# Side-chain swaps at the interface of a nanobody and a bacterial nucleotidyl transferase domain protein

The target was a bacterial polymerase nucleotidyl transferase domain-containing protein.

Target sequence: MSKQKILEQLKKYKEQNSFKYGINALGIFGSVARGQEKPDSDIDIFVKTETPNPFLAVHIKEDLEKLFLTHVDIVRIRENMSTYLKNRIDQEGIYVR

Starting nanobody, numbered sequentially along the chain: QVQLQESGGGLVQPGGSLRLSCAASGFAFSDYDMNWVRQAPGEGREWVSSISANAKEKYYADSVKGRFTIARDNVKNTLYLLMDSLKSDDTAVYYCARFSDTFTDVESSPGSWGQGTQVTVSS

Structure prediction before any mutation:
């Protein structure tokens, strides 16, 4: 699935589920964001939610794996996150609307 | 190796109070946000509360707001949950948990959860 199609579907997902899961921000990073995806590439997703409830992130991961039919890694944006992940998202992250 | 050990559970009447403790070792406790999660019989796990590494941010599930207070002591490497006004719906095993930045394995990560302490609220 192409980067553009992933972003289109992710935008629709955010529109439909933001209230349910308290999603404040959603986007991609990693190989898909760099335009280097392969047919079997994992999709790296970052999310910001109103609370640090980890089961919201698990539900979002499960929903997106069904949507994209591939493995999805979820990273929750928070103040005390790894510097490596924060820098990667700052440098290559693509937010949907 | 990360170790989390909960204590302080027990049997209490509705309206009662308990203080749960979680002794942490094997990691730099003060560098990590910490969490309480519970699991009622026959149910999935439910997030209860979280506290930031420096204790300046505290979060609560709607079901416990105003009744539960999360706290931590970074000198003693201990996490606390003060539970007041307990209800039968609060009956569960309570777990102390450290979550990762990546939620690929929260539910099954070894060493990221304590063994739990039973809280039973019954009339």
């Amino acid at each position: 699935m192409s980067k553009q199609k992933i972003l289109e579907q992710l935008k629709k997902y955010k529109e439909q589920n933001s209230f349910k899961y308290g999603i404040n921000a959603l986007g991609i990073f990693g190989s898909v964001a760099r335009g280097q995806e392969k047919p079997d590439s994992d999709i790296d997703i970052f999310v910001k939610t109103e609370t640090p409830n980890p089961f919201l992130a698990v539900h979002i991961k499960e929903d997106l794996e069904k949507l994209f039919l591939t493995h999805v890694d979820i990273v929750r944006i928070r103040e005390n996150m790894s510097t490596y992940l924060k820098n990667r998202i700052d440098q290559e992250g693509i937010y949907v609307r | 190796q990360v170790q989390l050990q909960e204590s302080g559970g027990g049997l209490v009447q509705p309206g009662g109070s308990l203080r749960l403790s979680c002794a942490a070792s094997g990691f730099a406790f003060s560098d990590y946000d910490m969490n309480w999660v519970r699991q009622a019989p026959g149910e999935g796990r439910e997030w209860v509360s979280s506290i930031s590494a420096n204790a300046k941010e505290k979060y609560y599930a709607d079901s416990v707001k105003g009744r539960f207070t999360i706290a931590r002591d970074n000198v003693k490497n201990t996490l606390y949950l003060l539970m007041d006004s307990l209800k039968s719906d609060d009956t569960a095993v309570y777990y102390c948990a450290r979550f990762s930045d990546t939620f690929t394995d929260v539910e099954s990560s070894p060493g990221s959860w304590g063994q739990g302490t039973q809280v039973t609220v019954s009339s």

Every structure and binding outcome here came from prediction, and nothing was measured.

## CDR3 and the target loops around Arg78 and Pro52

The first design carried T104S in the binder's CDR3, and predicted binding was essentially unchanged. Thr104 had rested against target Lys61, whereas the smaller serine only grazed target Lys61 and Asp73. The threonine methyl group apparently contributed little in this setting, and the starting sequence remained the working design.

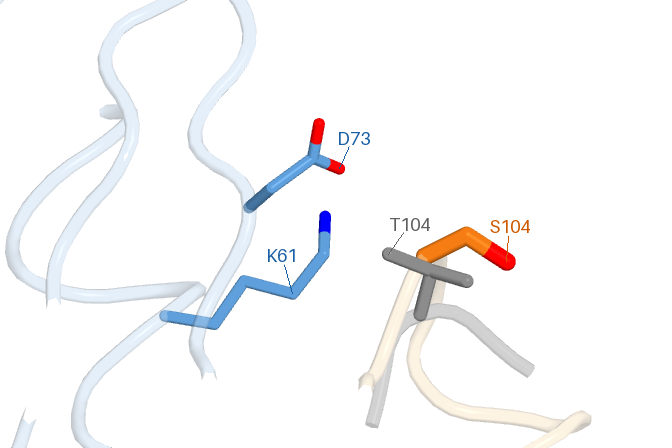
T104S beside target Lys61 and Asp73, with the old side chain in gray, the new one in orange and target residues in blue. The close-ups each come from a single predicted structure, whose polar contacts are dashed; some don't hold up in repeat predictions, and the text doesn't count them.

The double swap D33T/D101L, in CDR1 and CDR3, made predicted binding much weaker. Both aspartates had formed salt bridges with target Arg78, and Asp101 had also touched target Met81 and Leu85 and hydrogen-bonded to the backbone of Ser82. The variant could not be placed reliably on the target. Removing both negative partners of the arginine was a plausible cause, although the effects of the two swaps could not be separated. Neither was kept.

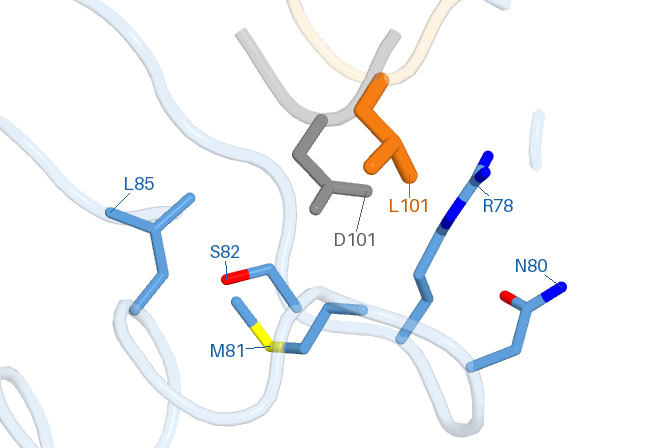
The D101L swap of the pair, with target Arg78, Asn80, Met81, Ser82 and Leu85.

With Y59V in CDR2, predicted binding was also far weaker. Binder Tyr59 had lain against Pro52 in a target loop, and the valine design gave no dependable model of the complex. Aromatic rings stack well on proline, and a short, branched valine probably could not reach that surface. Tyr59 was retained.

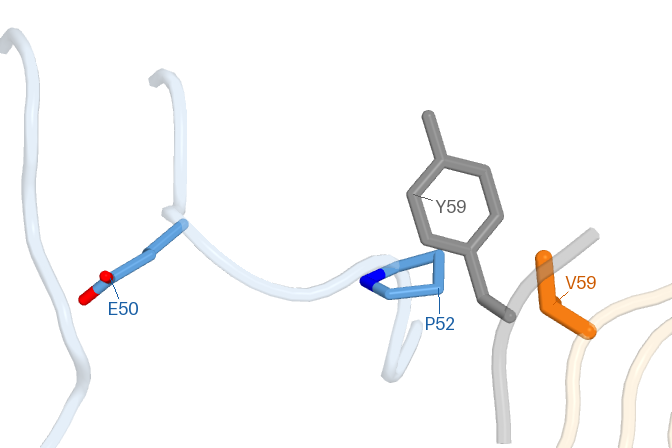
Y59V with target Glu50 and Pro52.

## Around target Pro52, Pro54 and Phe55

The next design combined V106R/P110I in CDR3 and was predicted to bind more strongly. Val106 had packed against target Pro54, while Pro110 had made no lasting contact. Afterwards the roles were reversed: Arg106 had no consistent partner, and Ile110 covered Pro54 and Phe55 on a target helix. Binder Thr102 also gained contact with target Val75, and binder Asp101 lost its contact with target Leu85.

Isoleucine suits such a hydrophobic patch, which may explain the gain, but neither swap was tested alone. The pair was carried forward as the working design.

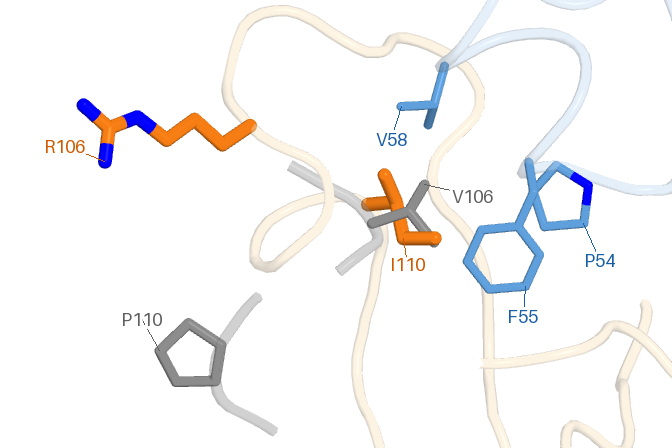
V106R/P110I with target Pro54, Phe55 and Val58, the old binder overlaid on the new pose.

S50Y, in CDR2, left predicted binding about where it was. Serine and tyrosine both contacted target Pro52. Around the larger ring, binder Trp47 lost contact with target Thr51, and binder Ile110 exchanged target Pro54 for Val58. The added bulk seemed to redistribute packing without improving it, so Ser50 stayed.

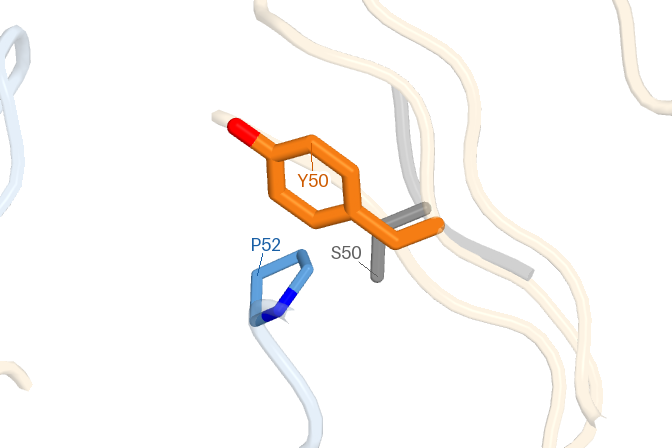
S50Y next to target Pro52.

## The target strand, the Arg78 loop and their surroundings

Predicted binding held roughly level with T102W in CDR3. Threonine had touched only Val75 on the target strand, whereas tryptophan also reached target Phe29, Asp44, Asp73 and Leu85, and binder Asp101 regained target Leu85. The wider footprint brought no clear benefit, perhaps because covering charged aspartates offset the new hydrophobic packing. The swap was not adopted.

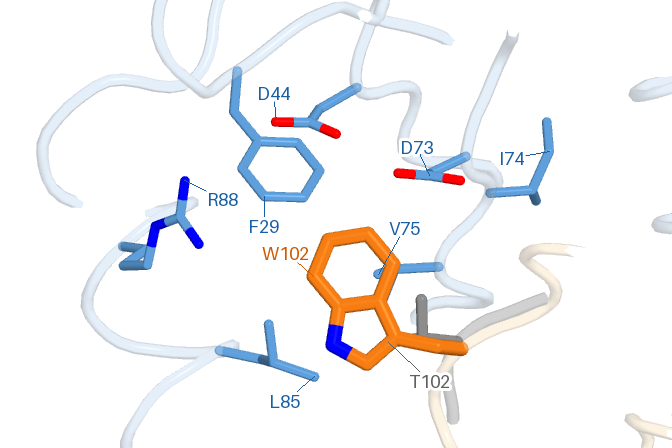
T102W among target Phe29, Asp44, Asp73, Ile74, Val75, Leu85 and Arg88.

D101L, made alone in the working design, weakened predicted binding. Leucine preserved the main-chain hydrogen bond with target Arg76 and lay against target Arg78, Met81 and Leu85. It could form neither the salt bridge to Arg78 nor the hydrogen bond to the Ser82 backbone, and binder Phe103 lost contact with target Arg76. Hydrophobic packing appeared to be a poor substitute for the carboxylate in this loop, and Asp101 was kept.

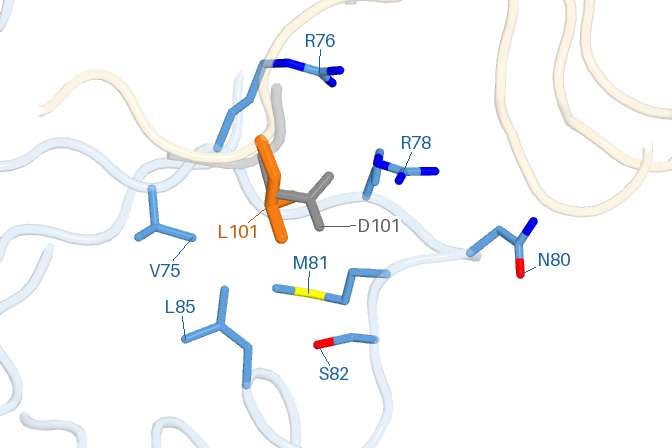
D101L with target Arg76, Arg78, Met81, Ser82 and Leu85.

The CDR3 swap E107I made no appreciable difference to predicted binding. Glu107 had touched Val58 on the target helix, but isoleucine found no stable partner. A hydrogen bond from binder Asp33 to target Asn80 also disappeared, as did the contact between binder Phe103 and target Arg76. These interactions seemed dispensable here, and the working design stood.

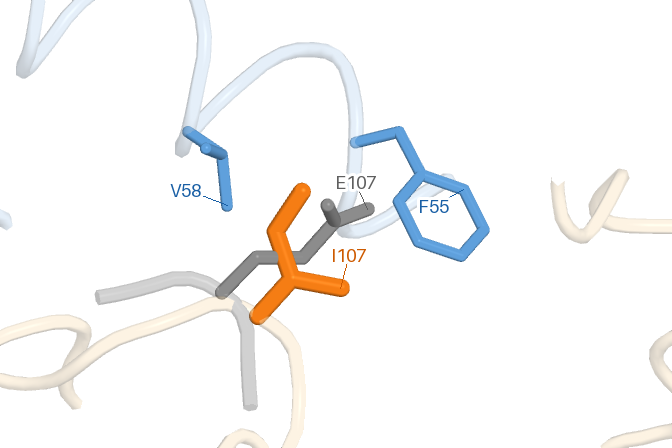
E107I near target Phe55 and Val58.

A design with D31P in CDR1 was predicted to bind about as well as the working design. Residue 31 hydrogen-bonded to target Asn80 through its backbone both before and after, which may be why its side chain mattered little. The bond between binder Asp33 and target Asn80 was again lost at no evident cost. The proline was not carried forward.

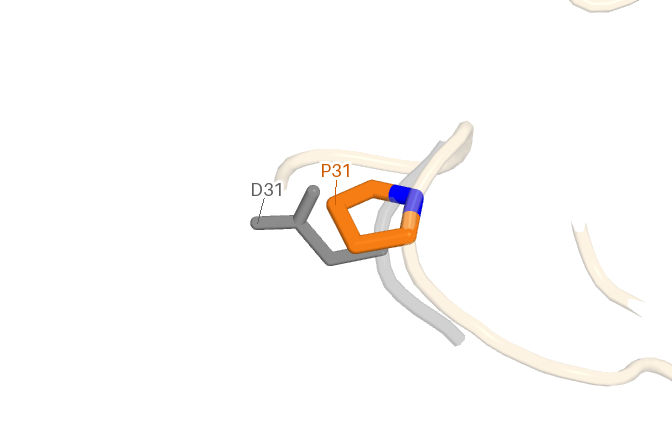
D31P, with no target residue near enough to be drawn.

T104S, now made in the V106R/P110I background, gave stronger predicted binding. In this working design, Thr104 had packed against target Asp73 and made backbone hydrogen bonds to target Lys61 and His71. Serine kept the His71 bond and the Asp73 contact but not the Lys61 bond. Elsewhere, binder Ser50 lost contact with target Pro52, and binder Glu57 no longer sat close to the like-charged target Glu79.

Relief of that repulsion may have helped, as may a smaller side chain beside the strand. The same swap had been neutral in the starting nanobody, where residue 104 made different contacts, so its value appeared to depend on context. Ser104 joined the working design.

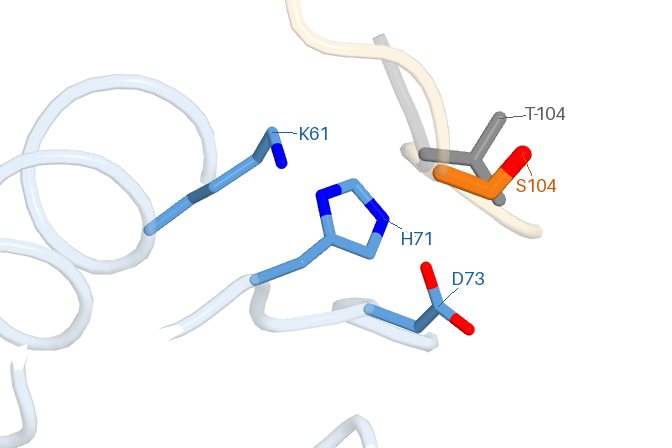
T104S with target Lys61, His71 and Asp73.

## CDR2 and the CDR3 segment from residue 99 to 104

Predicted binding became weaker with N54S in CDR2. Neither asparagine nor serine had a persistent contact with the target. The hydrogen bond from binder Asp33 to target Asn80 was lost, but earlier designs had shed it without penalty, so the contacts did not explain this result. Asn54 was retained.

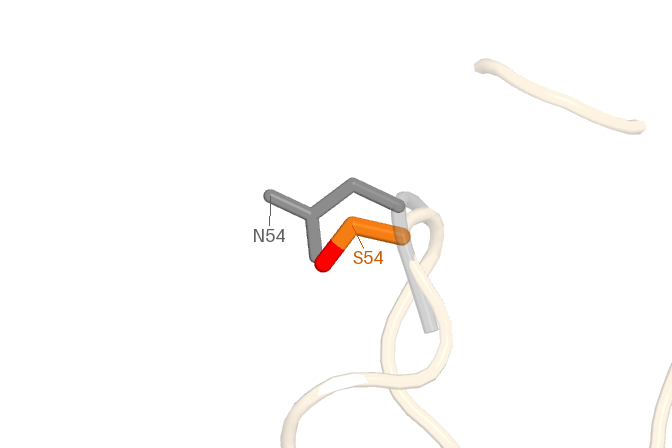
N54S, with no target residue close enough to appear.

F99S, in CDR3, led to much weaker predicted binding. The phenylalanine ring had sat against target Pro54, and serine made no consistent contact. The losses spread along the loop: binder Ser100 gave up its backbone hydrogen bond to target Arg76, and binder Phe103 came away from target Val58 and Arg76. Phe99 probably both covered the proline and supported the neighbouring CDR3 residues, and it stayed in place.

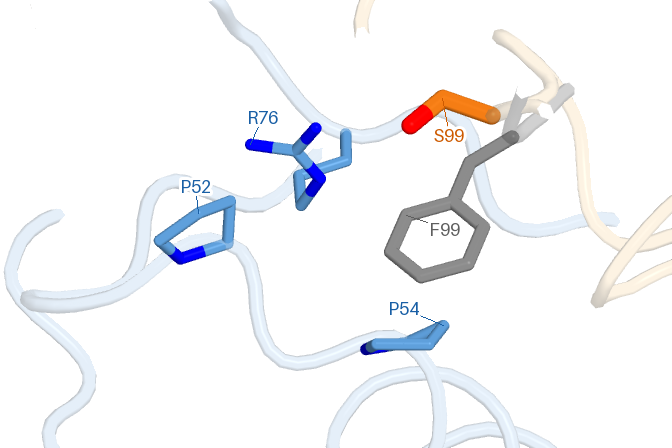
F99S with target Pro52, Pro54 and Arg76.

The S104M design was predicted to bind more weakly. Serine's backbone bond to target His71 and its packing on Asp73 gave way to glancing contacts with those residues and Lys61. Binder Ser100 lost its bond to target Arg76, binder Phe103 traded packing on target Val58 for Ile74, and binder Ser50 regained target Pro52. Taken with the threonine results, this suggested that a small polar residue fitted beside Asp73 better than a long nonpolar one. The working design kept Ser104.

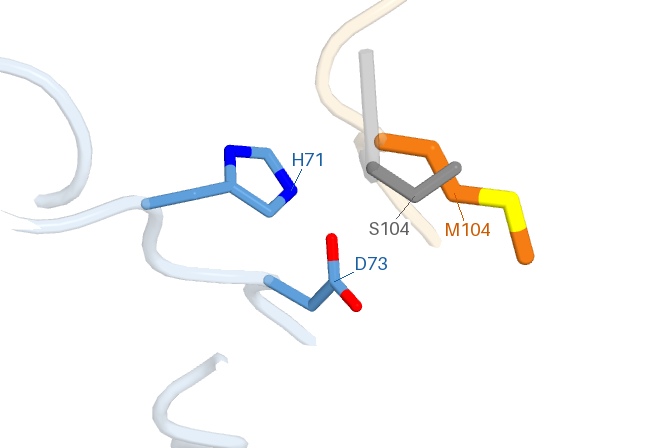
S104M beside target His71 and Asp73.

After Y59F in CDR2, predicted binding was much the same. Phenylalanine lay against target Pro52 just as tyrosine had. Set against the large loss with valine, this implied that the ring mattered and the hydroxyl did not. Tyr59 remained in the working design.

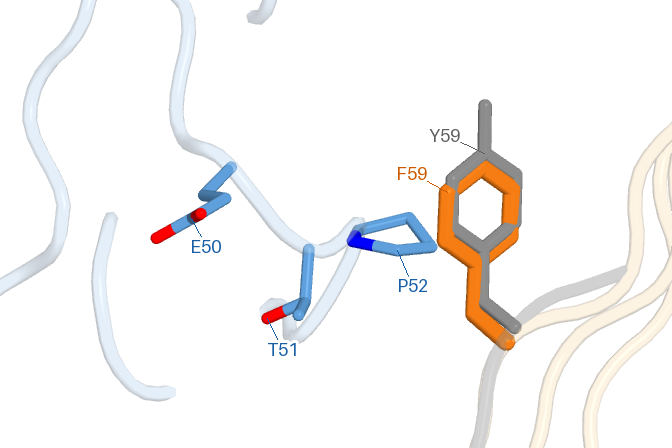
Y59F with target Glu50, Thr51 and Pro52.

D101W in CDR3 weakened predicted binding sharply. Tryptophan kept the main-chain bond with target Arg76 and leaned on Arg78, but the salt bridge, the Ser82 hydrogen bond and the Met81 contact were gone. The backbone bonds from binder Asp31 to target Asn80 and from binder Ser100 to target Arg76 also broke, and binder Thr102 left target Val75. Like leucine, tryptophan removed the charge, and its greater bulk probably displaced its neighbours as well. The swap was discarded.

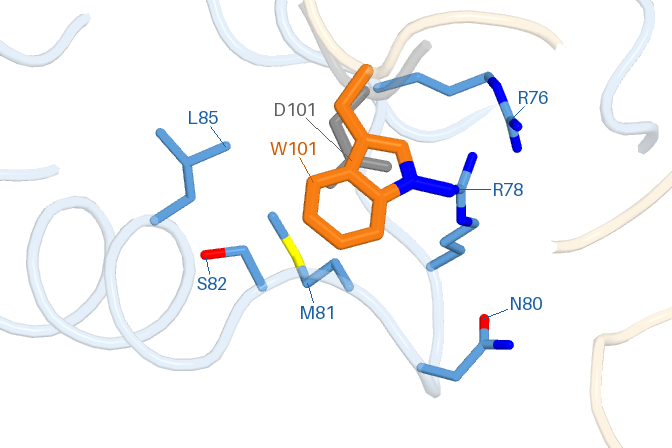
D101W with target Arg76, Arg78, Asn80, Met81, Ser82 and Leu85.

With S100D in CDR3, predicted binding was stronger. Aspartate made the same backbone hydrogen bond to target Arg76 as serine had, while binder Ser50 regained target Pro52 and binder Phe103 added packing against target Ile74. The new side chain formed no salt bridge, so any explanation was indirect. It may have steadied the loop or complemented the positive charge around target Arg76 and Arg78. The swap entered the working design.

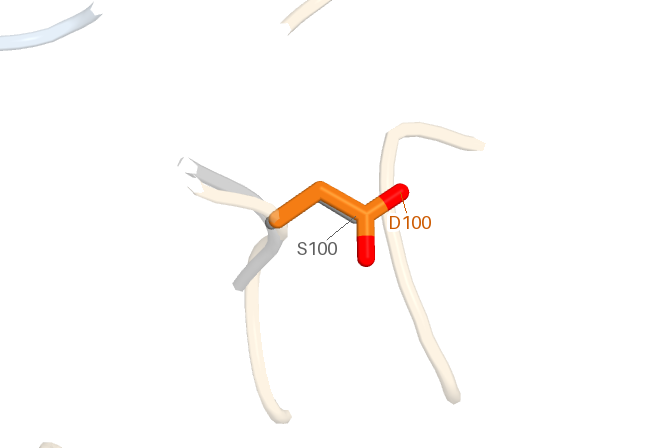
S100D, with no target residue within range to be drawn.

## The assembled interface

The best design overall carried S100D/T104S/V106R/P110I. Its predicted binding was far stronger than that of the starting nanobody, and its interface was modelled with confidence.

Final sequence: QVQLQESGGGLVQPGGSLRLSCAASGFAFSDYDMNWVRQAPGEGREWVSSISANAKEKYYADSVKGRFTIARDNVKNTLYLLMDSLKSDDTAVYYCARFDDTFSDRESSIGSWGQGTQVTVSS

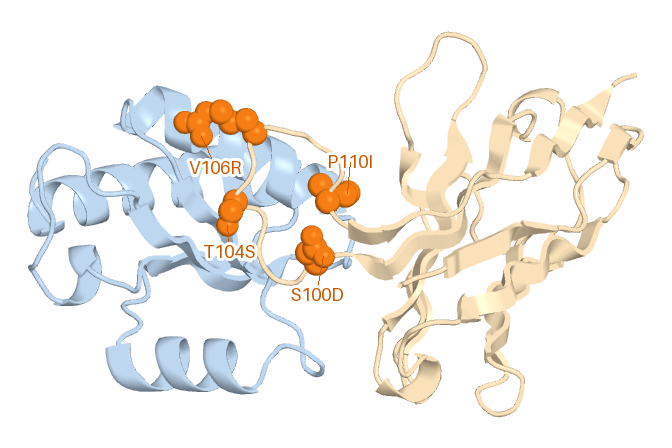
The whole final complex, with the target in pale blue, the binder in pale orange and the side chains that differ from the start as orange spheres.

The predictions favored aromatic and hydrophobic cover for target Pro52, Pro54 and Phe55. This meant a ring at binder position 59, either tyrosine or phenylalanine, together with Phe99 and with Ile110, which was introduced only alongside Arg106. Framework residues Val37, Arg45 and Trp47 completed this patch but were never varied.

Along the target strand from Asp73 to Arg76, the favored arrangement used backbone hydrogen bonds from binder residues 100, 101 and 103, with the unvaried Phe103 packing across both strand and helix. Aspartate was preferred to serine at position 100. Position 104 did best with a small polar serine, which hydrogen-bonded to target Asp73 in the final model. At the Arg78 loop the predictions favored negative charge, most clearly from binder Asp101, with Asp33 sharing the same arginine.

Extra bulk at binder positions 50 and 102 brought no predicted gain. The changes to avoid, according to the predictions, were hydrophobic replacements for Asp101, loss of the ring at 59 or 99, a long side chain such as methionine at 104 and, for reasons the contacts did not reveal, serine in place of Asn54.